The target is an MmcQ/YjbR family DNA-binding protein from Acidobacteriota.

Target sequence: MSLDRTRDFLLSLPRVEETLQWDNLVYWVLDKAVGGKMFAMMEPEPGGPHVAGFAVPADQFEPLLEIEGVRPAPYLARAQWVVVERWDVFTAAEWQHHLRAAHSRVEAKLPPRIQRLMELKQREYRVLVREKRAAAKSAGKK

Starting nanobody binder, numbered sequentially along the chain: QVQLVESGGGLVQPGRSLRLSCAASGYDDDDMGMAWYRQAPGKQRELVASIIIDFFIKYADSVKGRFTISRDNGKNTVYLQMNSLKPEDTAVYYCNVEEDDYWGQGTQVTVSS

Predicted structure:
Amino acid sequence: MSLDRTRDFLLSLPRVEETLQWDNLVYWVLDKAVGGKMFAMMEPEPGGPHVAGFAVPADQFEPLLEIEGVRPAPYLARAQWVVVERWDVFTAAEWQHHLRAAHSRVEAKLPPRIQRLMELKQREYRVLVREKRAAAKSAGKK
Amino acid sequence: QVQLVESGGGLVQPGRSLRLSCAASGYDDDDMGMAWYRQAPGKQRELVASIIIDFFIKYADSVKGRFTISRDNGKNTVYLQMNSLKPEDTAVYYCNVEEDDYWGQGTQVTVSS
């Protein structure tokens, strides 16, 4: 699986937002301004210790850690995340399966009011995000 | 609303250590990215270290092997352990969250004999 193909797959999932933080690609279920939460992350710069990380369902955490090249995230072990050292640890189908499962797990843990935002039409969703981002900026993040 | 309070700076001799802390109030979520920057007089603010989800850690080349970034999710606090300090580490150090453009007062680190 390549970084570009993985990015395309992530962006195909429902209501996924991509952000860039210190050269890391960060993927959210819904925009943070409307209560969205992170479910996956990729390191685009080569040569690092990991290529990606993602949330895992509780029953998959221990099985995934048995795979060579899959490690727990140190502080996020309680939040049930793993990191993957190389792209070739999984096939493309396995990557898509795990990333879809990460998205579904994070969505399922959102408060019901926030979960319902997944049902908005795209136009309505974008208007809401714009309004919430503007409100946060007007509150003067101080 | 976010408030960032840096602490732990001071005047130290070369080769000594300091530990900086940043308390981030207004956050209740452990999936926030955090970082340390520094700004020396007459220079631009530069990234020193960043941490996202405890495993995406980056350091400036000038501090690799000497500085360690870490965080305490239970207290929304990011730390910078600075070992083997050099005069060129002299700067005001600032913490930052999610690459926001908000900056506090920072904490002064001065390394001088």

All structures here are computer models, and every effect on binding is predicted from them rather than measured.

The first variant combines M32F in CDR1 with E98F in CDR3. Binder Met32 grazes target Lys32, while Glu98 lies against target Gln21 and forms a salt bridge with that lysine. With these mutations, predicted affinity rises. Phe32 only brushes target Tyr75, but Phe98 settles among target Gln21, Trp22, Trp28 and Met38. Covering this largely nonpolar patch probably repays the lost salt bridge. The variant becomes the parent.

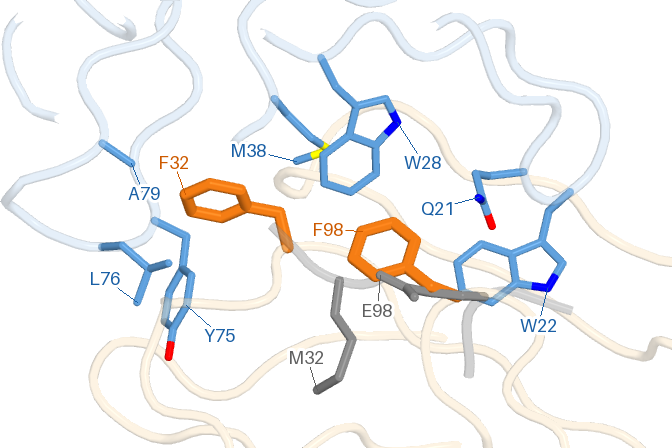
E98F and M32F near target Trp22, Trp28, Met38 and Tyr75, with old side chains gray, new ones orange and target residues blue. Throughout, dashed lines are the polar contacts of just the one model drawn; the text goes by what most predictions agree on, which may be fewer bonds.

D54F and F56M alter CDR2, where Asp54 rests on target Tyr75 and Phe56 on target Met41, His50 and Val83. Predicted binding strength is far lower than for the parent. The model finds no reliable placement for the binder, so the cause is uncertain and the parent stays.

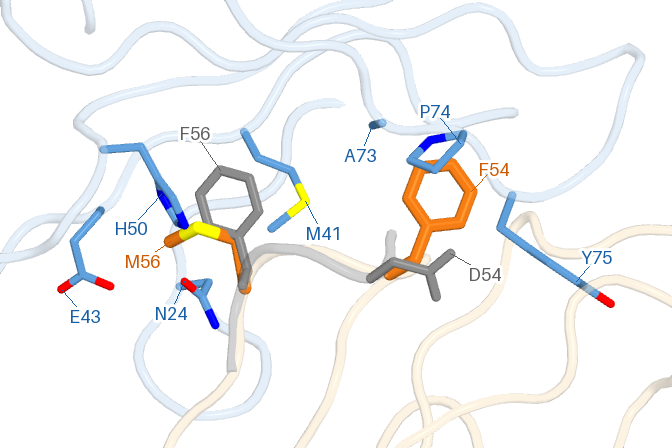
D54F and F56M, overlaid on the parent's pose, near target Met41, His50 and Tyr75.

The next variant carries I53L, D54G and E99M. Ile53 touches target Trp81, Asp54 meets target Tyr75, and Glu99 hardly reaches target Gln21. The complex is expected to form more readily. Leu53 adds target Met38, Gly54 skims target Pro74, and Met99 lies against target Trp28 and Lys32. Broader nonpolar contact may explain the gain, and all three mutations are carried forward.

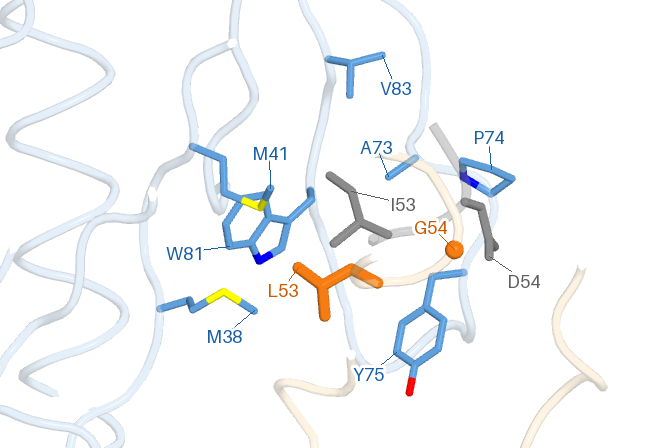
I53L and D54G near target Met38, Pro74, Tyr75 and Trp81.

D30G, F55I and Y102G span all three CDRs. Asp30 pairs with target Arg78, Phe55 covers target Ala73, Pro74, Trp81 and Val83, and Tyr102 touches target Gly140. This binder is predicted to stick less well than the parent. Neither glycine holds a steady contact, Ile55 meets target His50, Pro74 and Val83, and binder Asp31 lets go of target Trp28 and Met38. The lost salt bridge and packing could both contribute, and the variant is dropped.

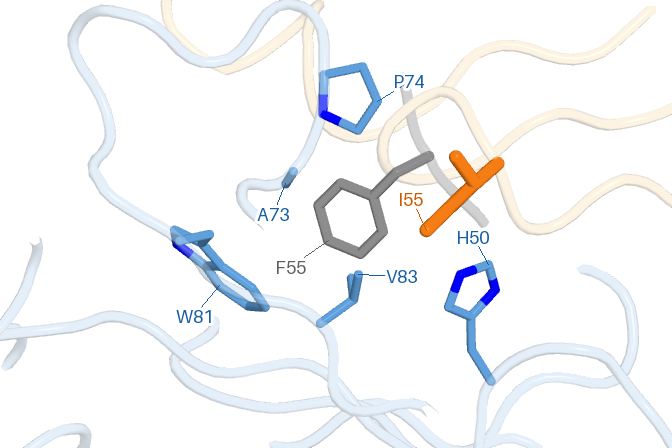
F55I among target His50, Ala73, Pro74, Trp81 and Val83.

F56N and Y102D replace two aromatic residues: Phe56, set against target Met41, His50, Gly53 and Val83, and Tyr102, beside target Gly140. Against the parent, the variant loses on predicted affinity. Asn56 hydrogen-bonds to target Asn24 and Glu43, while Asp102 makes only glancing contact. Polar bonds, which must compete with water, seem a poor exchange for a buried ring. The parent is kept.

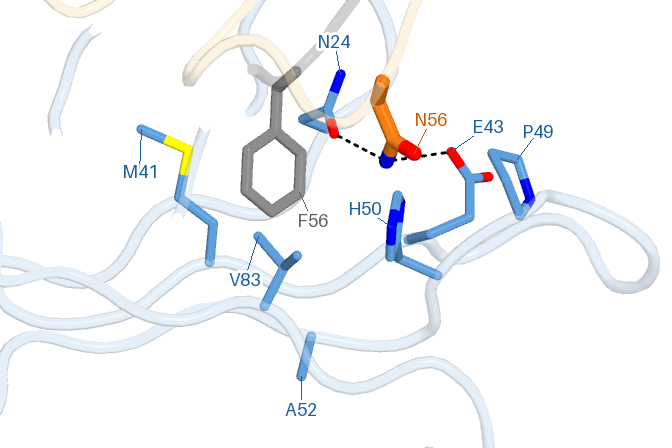
F56N near target Asn24, Met41, Glu43, His50 and Val83.

M34I and F98P come next. Met34 lies at the edge of target Trp22, and Phe98 spans target Gln21, Trp22, Trp28 and Met38. The computed outcome is a less stable complex. Ile34 remains marginal, and Pro98 keeps Gln21 and Trp22 but falls short of Trp28 and Met38. Proline probably covers too little of the patch and may also constrain the loop. Neither mutation is retained.

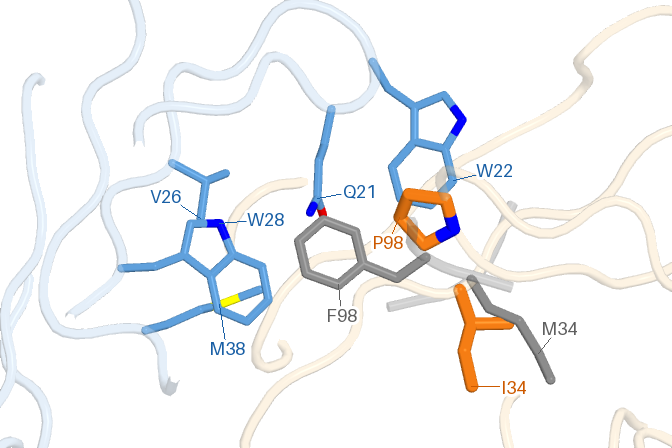
F98P and M34I near target Gln21, Trp22, Trp28 and Met38.

F98W and M99Q change that same Phe98 and its neighbor Met99, which contacts target Trp28 and Lys32. With this pair, predicted affinity stays about where it was. Trp98 preserves the phenylalanine's contacts and adds Lys32, while Gln99 turns to target Trp22. The patch appears to accept a larger ring, but the parent stands.

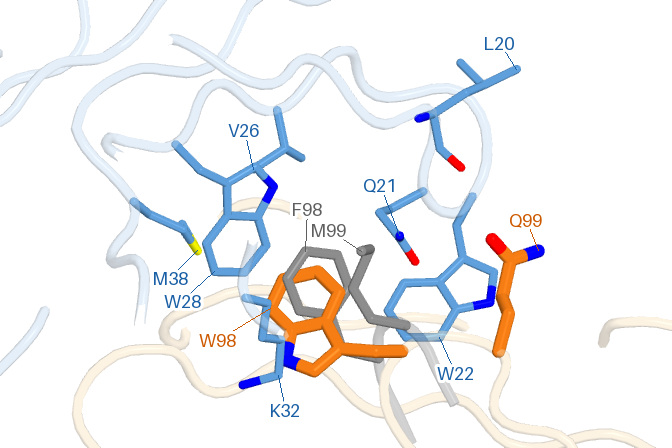
F98W and M99Q near target Trp22, Trp28, Lys32 and Met38.

D31P is paired with F56Y. Asp31 touches target Trp28, Lys37 and Met38 and hydrogen-bonds to the Met38 backbone, while Phe56 occupies its site by target Met41 and Val83. Modelled binding seems far weaker than the parent's. The binder shifts, leaving Pro31 just in reach of target Leu76. Tyr56 bonds to the backbone of target His50 but leaves Met41 and Val83. Its hydroxyl may suit that site poorly, or proline may distort CDR1. The variant is discarded.

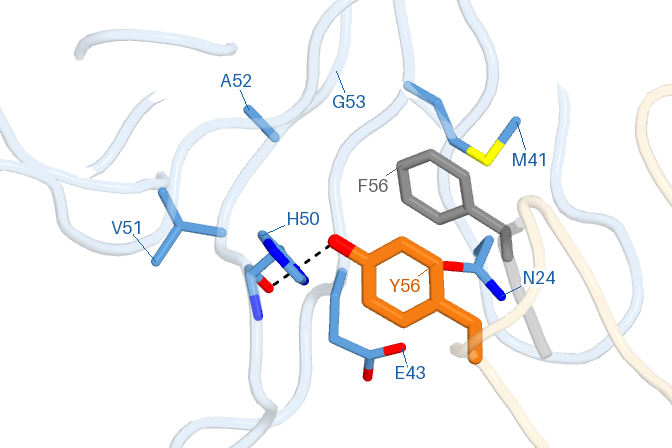
F56Y near target Met41, Glu43, His50 and Gly53.

I51V, I52M and F98W are tried together. Ile51 is peripheral to target Trp22, Ile52 contacts target Trp22, Asn24, Met38 and Met41, and Phe98 sits by target Trp28. The complex is predicted to form about as readily as before. Val51 stays peripheral, Met52 keeps only Met41, and Trp98 meets target Gln21, Val26 and Met38. New packing by binder Leu53 and Phe55 may offset the losses. The parent remains.

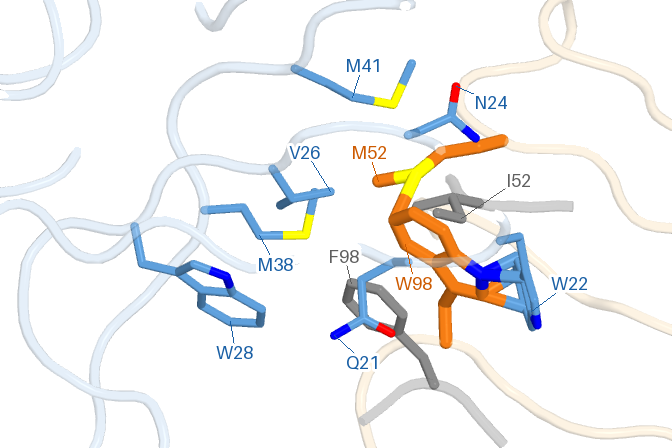
F98W and I52M near target Gln21, Trp22, Val26, Met38 and Met41.

S50I and L53Q affect Ser50, which lies against target Trp22, and Leu53, against target Met38 and Trp81. The binder bearing them is expected to stick far worse than the parent, and is set aside. Both new residues keep the same partners, so the contacts do not explain the drop. Crowding at Trp22 or an amide in nonpolar surroundings could be responsible.

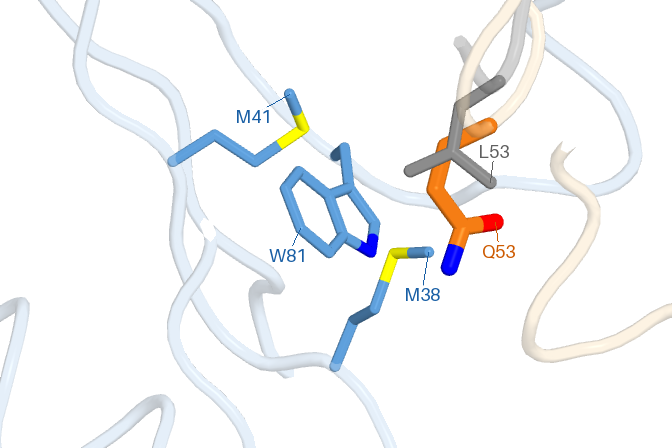
L53Q beside target Met38, Met41 and Trp81.

Another variant joins S50Y, F56Y and D101F. Ser50 adjoins target Trp22, Phe56 contacts target Met41, His50, Gly53 and Val83, and Asp101 brushes target Lys137 and Lys141. It loses heavily to the parent on predicted affinity. Tyr50 hydrogen-bonds to target Asn24 and the Trp22 backbone, and Phe101 finds target Arg133, but Tyr56 loses Gly53 and Val83. The added bonds apparently cannot make up for disturbed packing, and nothing is carried forward.

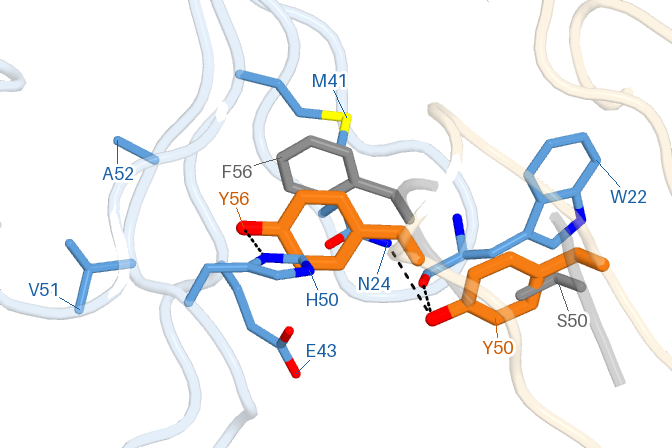
F56Y and S50Y near target Trp22, Asn24, Met41 and His50.

S50G and F98H change two residues that both touch target Trp22, with Phe98 also covering target Trp28 and Met38. The predicted effect is a strongly destabilized complex. The binder moves, Gly50 scarcely meets Trp22, and His98 has no lasting partner. A smaller, more polar ring may be unable to hold this patch, though removing the serine side chain could matter too. The parent is unchanged.

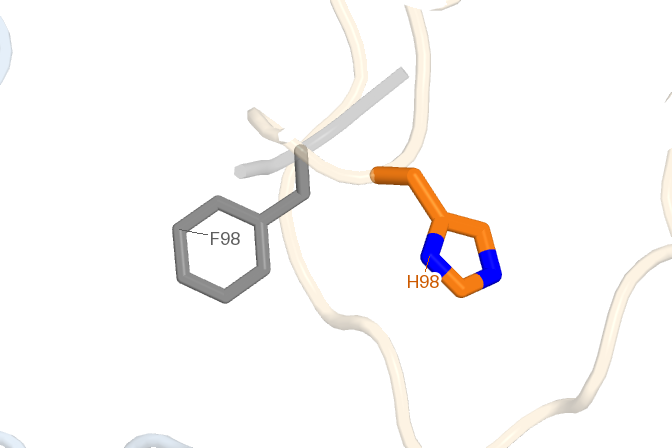
F98H, with the parent overlaid on the variant's pose and no target residue close enough to draw.

S50Y, G54A and F55D all fall in CDR2. Ser50 contacts target Trp22, Gly54 skims target Pro74, and Phe55 covers target Ala73, Pro74, Trp81 and Val83. With these mutations, predicted affinity falls sharply, and the variant is dropped. No dependable pose emerges. Burying a carboxylate at position 55 would plausibly be costly, but tyrosine at 50 is also suspect.

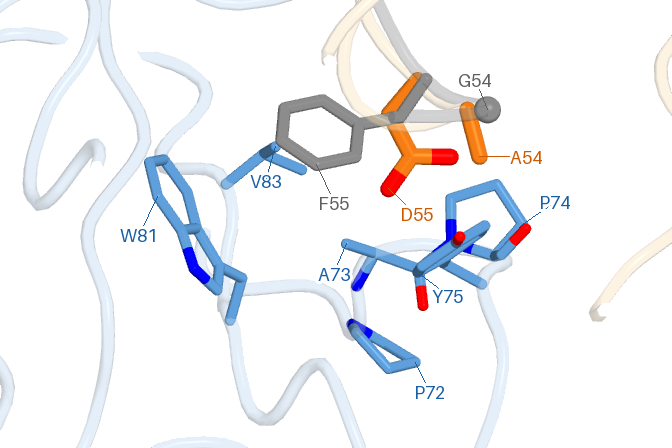
F55D and G54A, overlaid on the parent's pose, near target Ala73, Pro74, Trp81 and Val83.

F55L and D100T replace that same Phe55 and Asp100, which has no steady target partner. Predicted binding strength is higher than for the parent. Leu55 contacts target His50, Arg71 and Val83, and its backbone hydrogen-bonds to His50, while Thr100 stays free. CDR1 also rearranges: Asp31 releases its contacts, Asp30 and Phe32 reach target Leu76, and Phe32 meets target Met38. This reseating may underlie the gain. The variant becomes the parent.

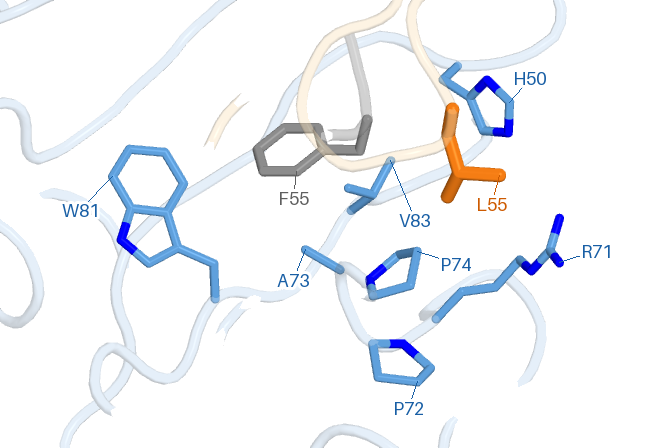
F55L near target His50, Arg71, Pro74 and Val83.

M99F and D101W enlarge two CDR3 residues. Met99 touches target Gln21, Trp28 and Lys32, and Asp101 grazes target Gly140. The complex is expected to form about as readily as the parent's. Phe99 meets target Thr19, Trp28 and Lys32, and Trp101 reaches target Ala136 and Lys137, but binder Asp30 and Phe32 lose some packing. Gains and losses seem to cancel, so the parent stays.

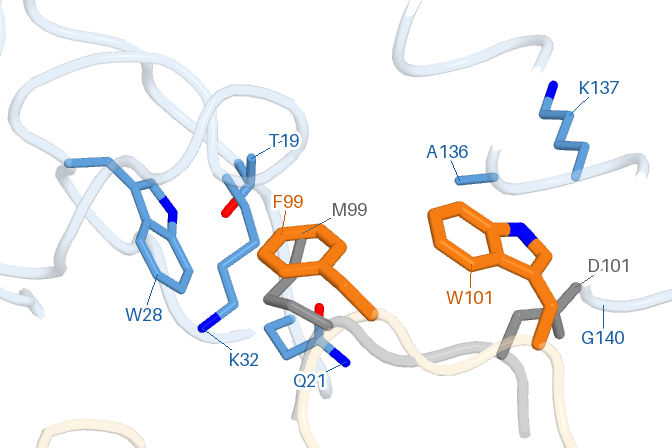
M99F and D101W, with the parent overlaid on the variant's pose, near target Trp28, Lys32, Ala136 and Lys137.

M34R and L55H follow. Met34 is marginal to target Trp22, and Leu55 lies against target His50, Arg71 and Val83. This binder is predicted to stick better than the parent. Arg34 is equally marginal, whereas His55 keeps the packing and hydrogen-bonds to His50 and the backbone of target Pro72. Binder Asp31 and Asn73 also gain hydrogen bonds to target Tyr75. A ring that both packs and bonds probably suits this partly polar site. Both mutations are carried forward.

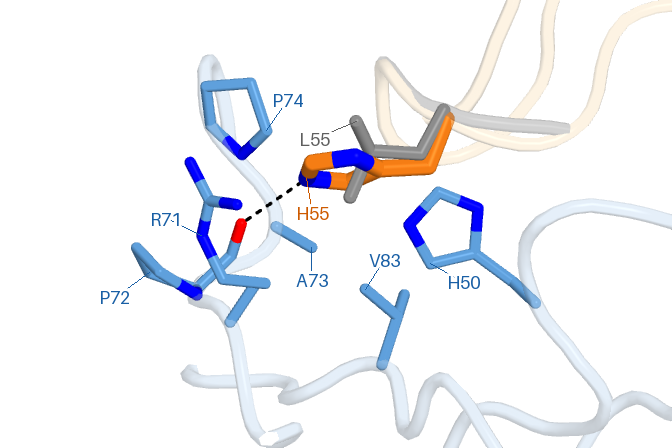
L55H near target His50, Arg71, Pro72 and Val83.

D29L and S50R alter Asp29, salt-bridged to target Arg78, and Ser50, against target Trp22. The variant loses badly to the parent on predicted affinity. Leu29 only grazes target Tyr75 and Ala77, and binder Asp30 and Asp31 give up contacts with the same target loop. Arg50 bonds to the Trp22 backbone, but this likely cannot offset a loosened CDR1. The parent is kept.

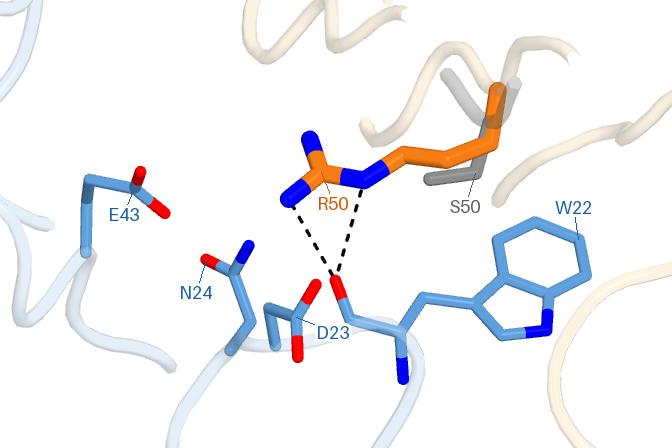
S50R near target Trp22, Asp23, Asn24 and Glu43.

The best design carries M32F, M34R, I53L, G54 in place of the original aspartate, F55H, E98F, E99M and D100T, and is predicted to bind far better than the starting nanobody.

Final sequence: QVQLVESGGGLVQPGRSLRLSCAASGYDDDDFGRAWYRQAPGKQRELVASIILGHFIKYADSVKGRFTISRDNGKNTVYLQMNSLKPEDTAVYYCNVFMTDYWGQGTQVTVSS

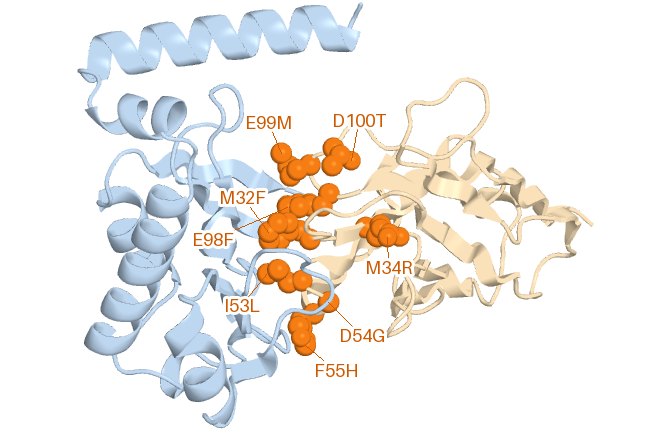
The final complex, with the target pale blue, the binder pale orange and side chains that differ from the start as orange spheres.

Since mutations came in groups, single-position preferences are inferences. The predictions favor phenylalanine or tryptophan at binder position 98, on the patch around target Gln21, Trp22 and Met38, with more freedom at 99. Target Trp22 is also enclosed by binder Ala35, Tyr37, Leu47, Ile52 and Ser50, and every variant replacing that serine fares far worse.

In CDR2, the models favor leucine at 53 against target Trp81, glycine at 54, histidine at 55 beside target His50 and Pro72, and phenylalanine at 56 against target Met41 and Val83. In CDR1, they favor aspartates at 29 to 31 along the target loop from Tyr75 to Ala79, with Phe32 against target Met38, Leu76 and Trp81. They argue against proline or histidine at 98, glutamine at 53, aspartate at 55, and trading the close fit of Ser50 or Phe56 for extra hydrogen bonds.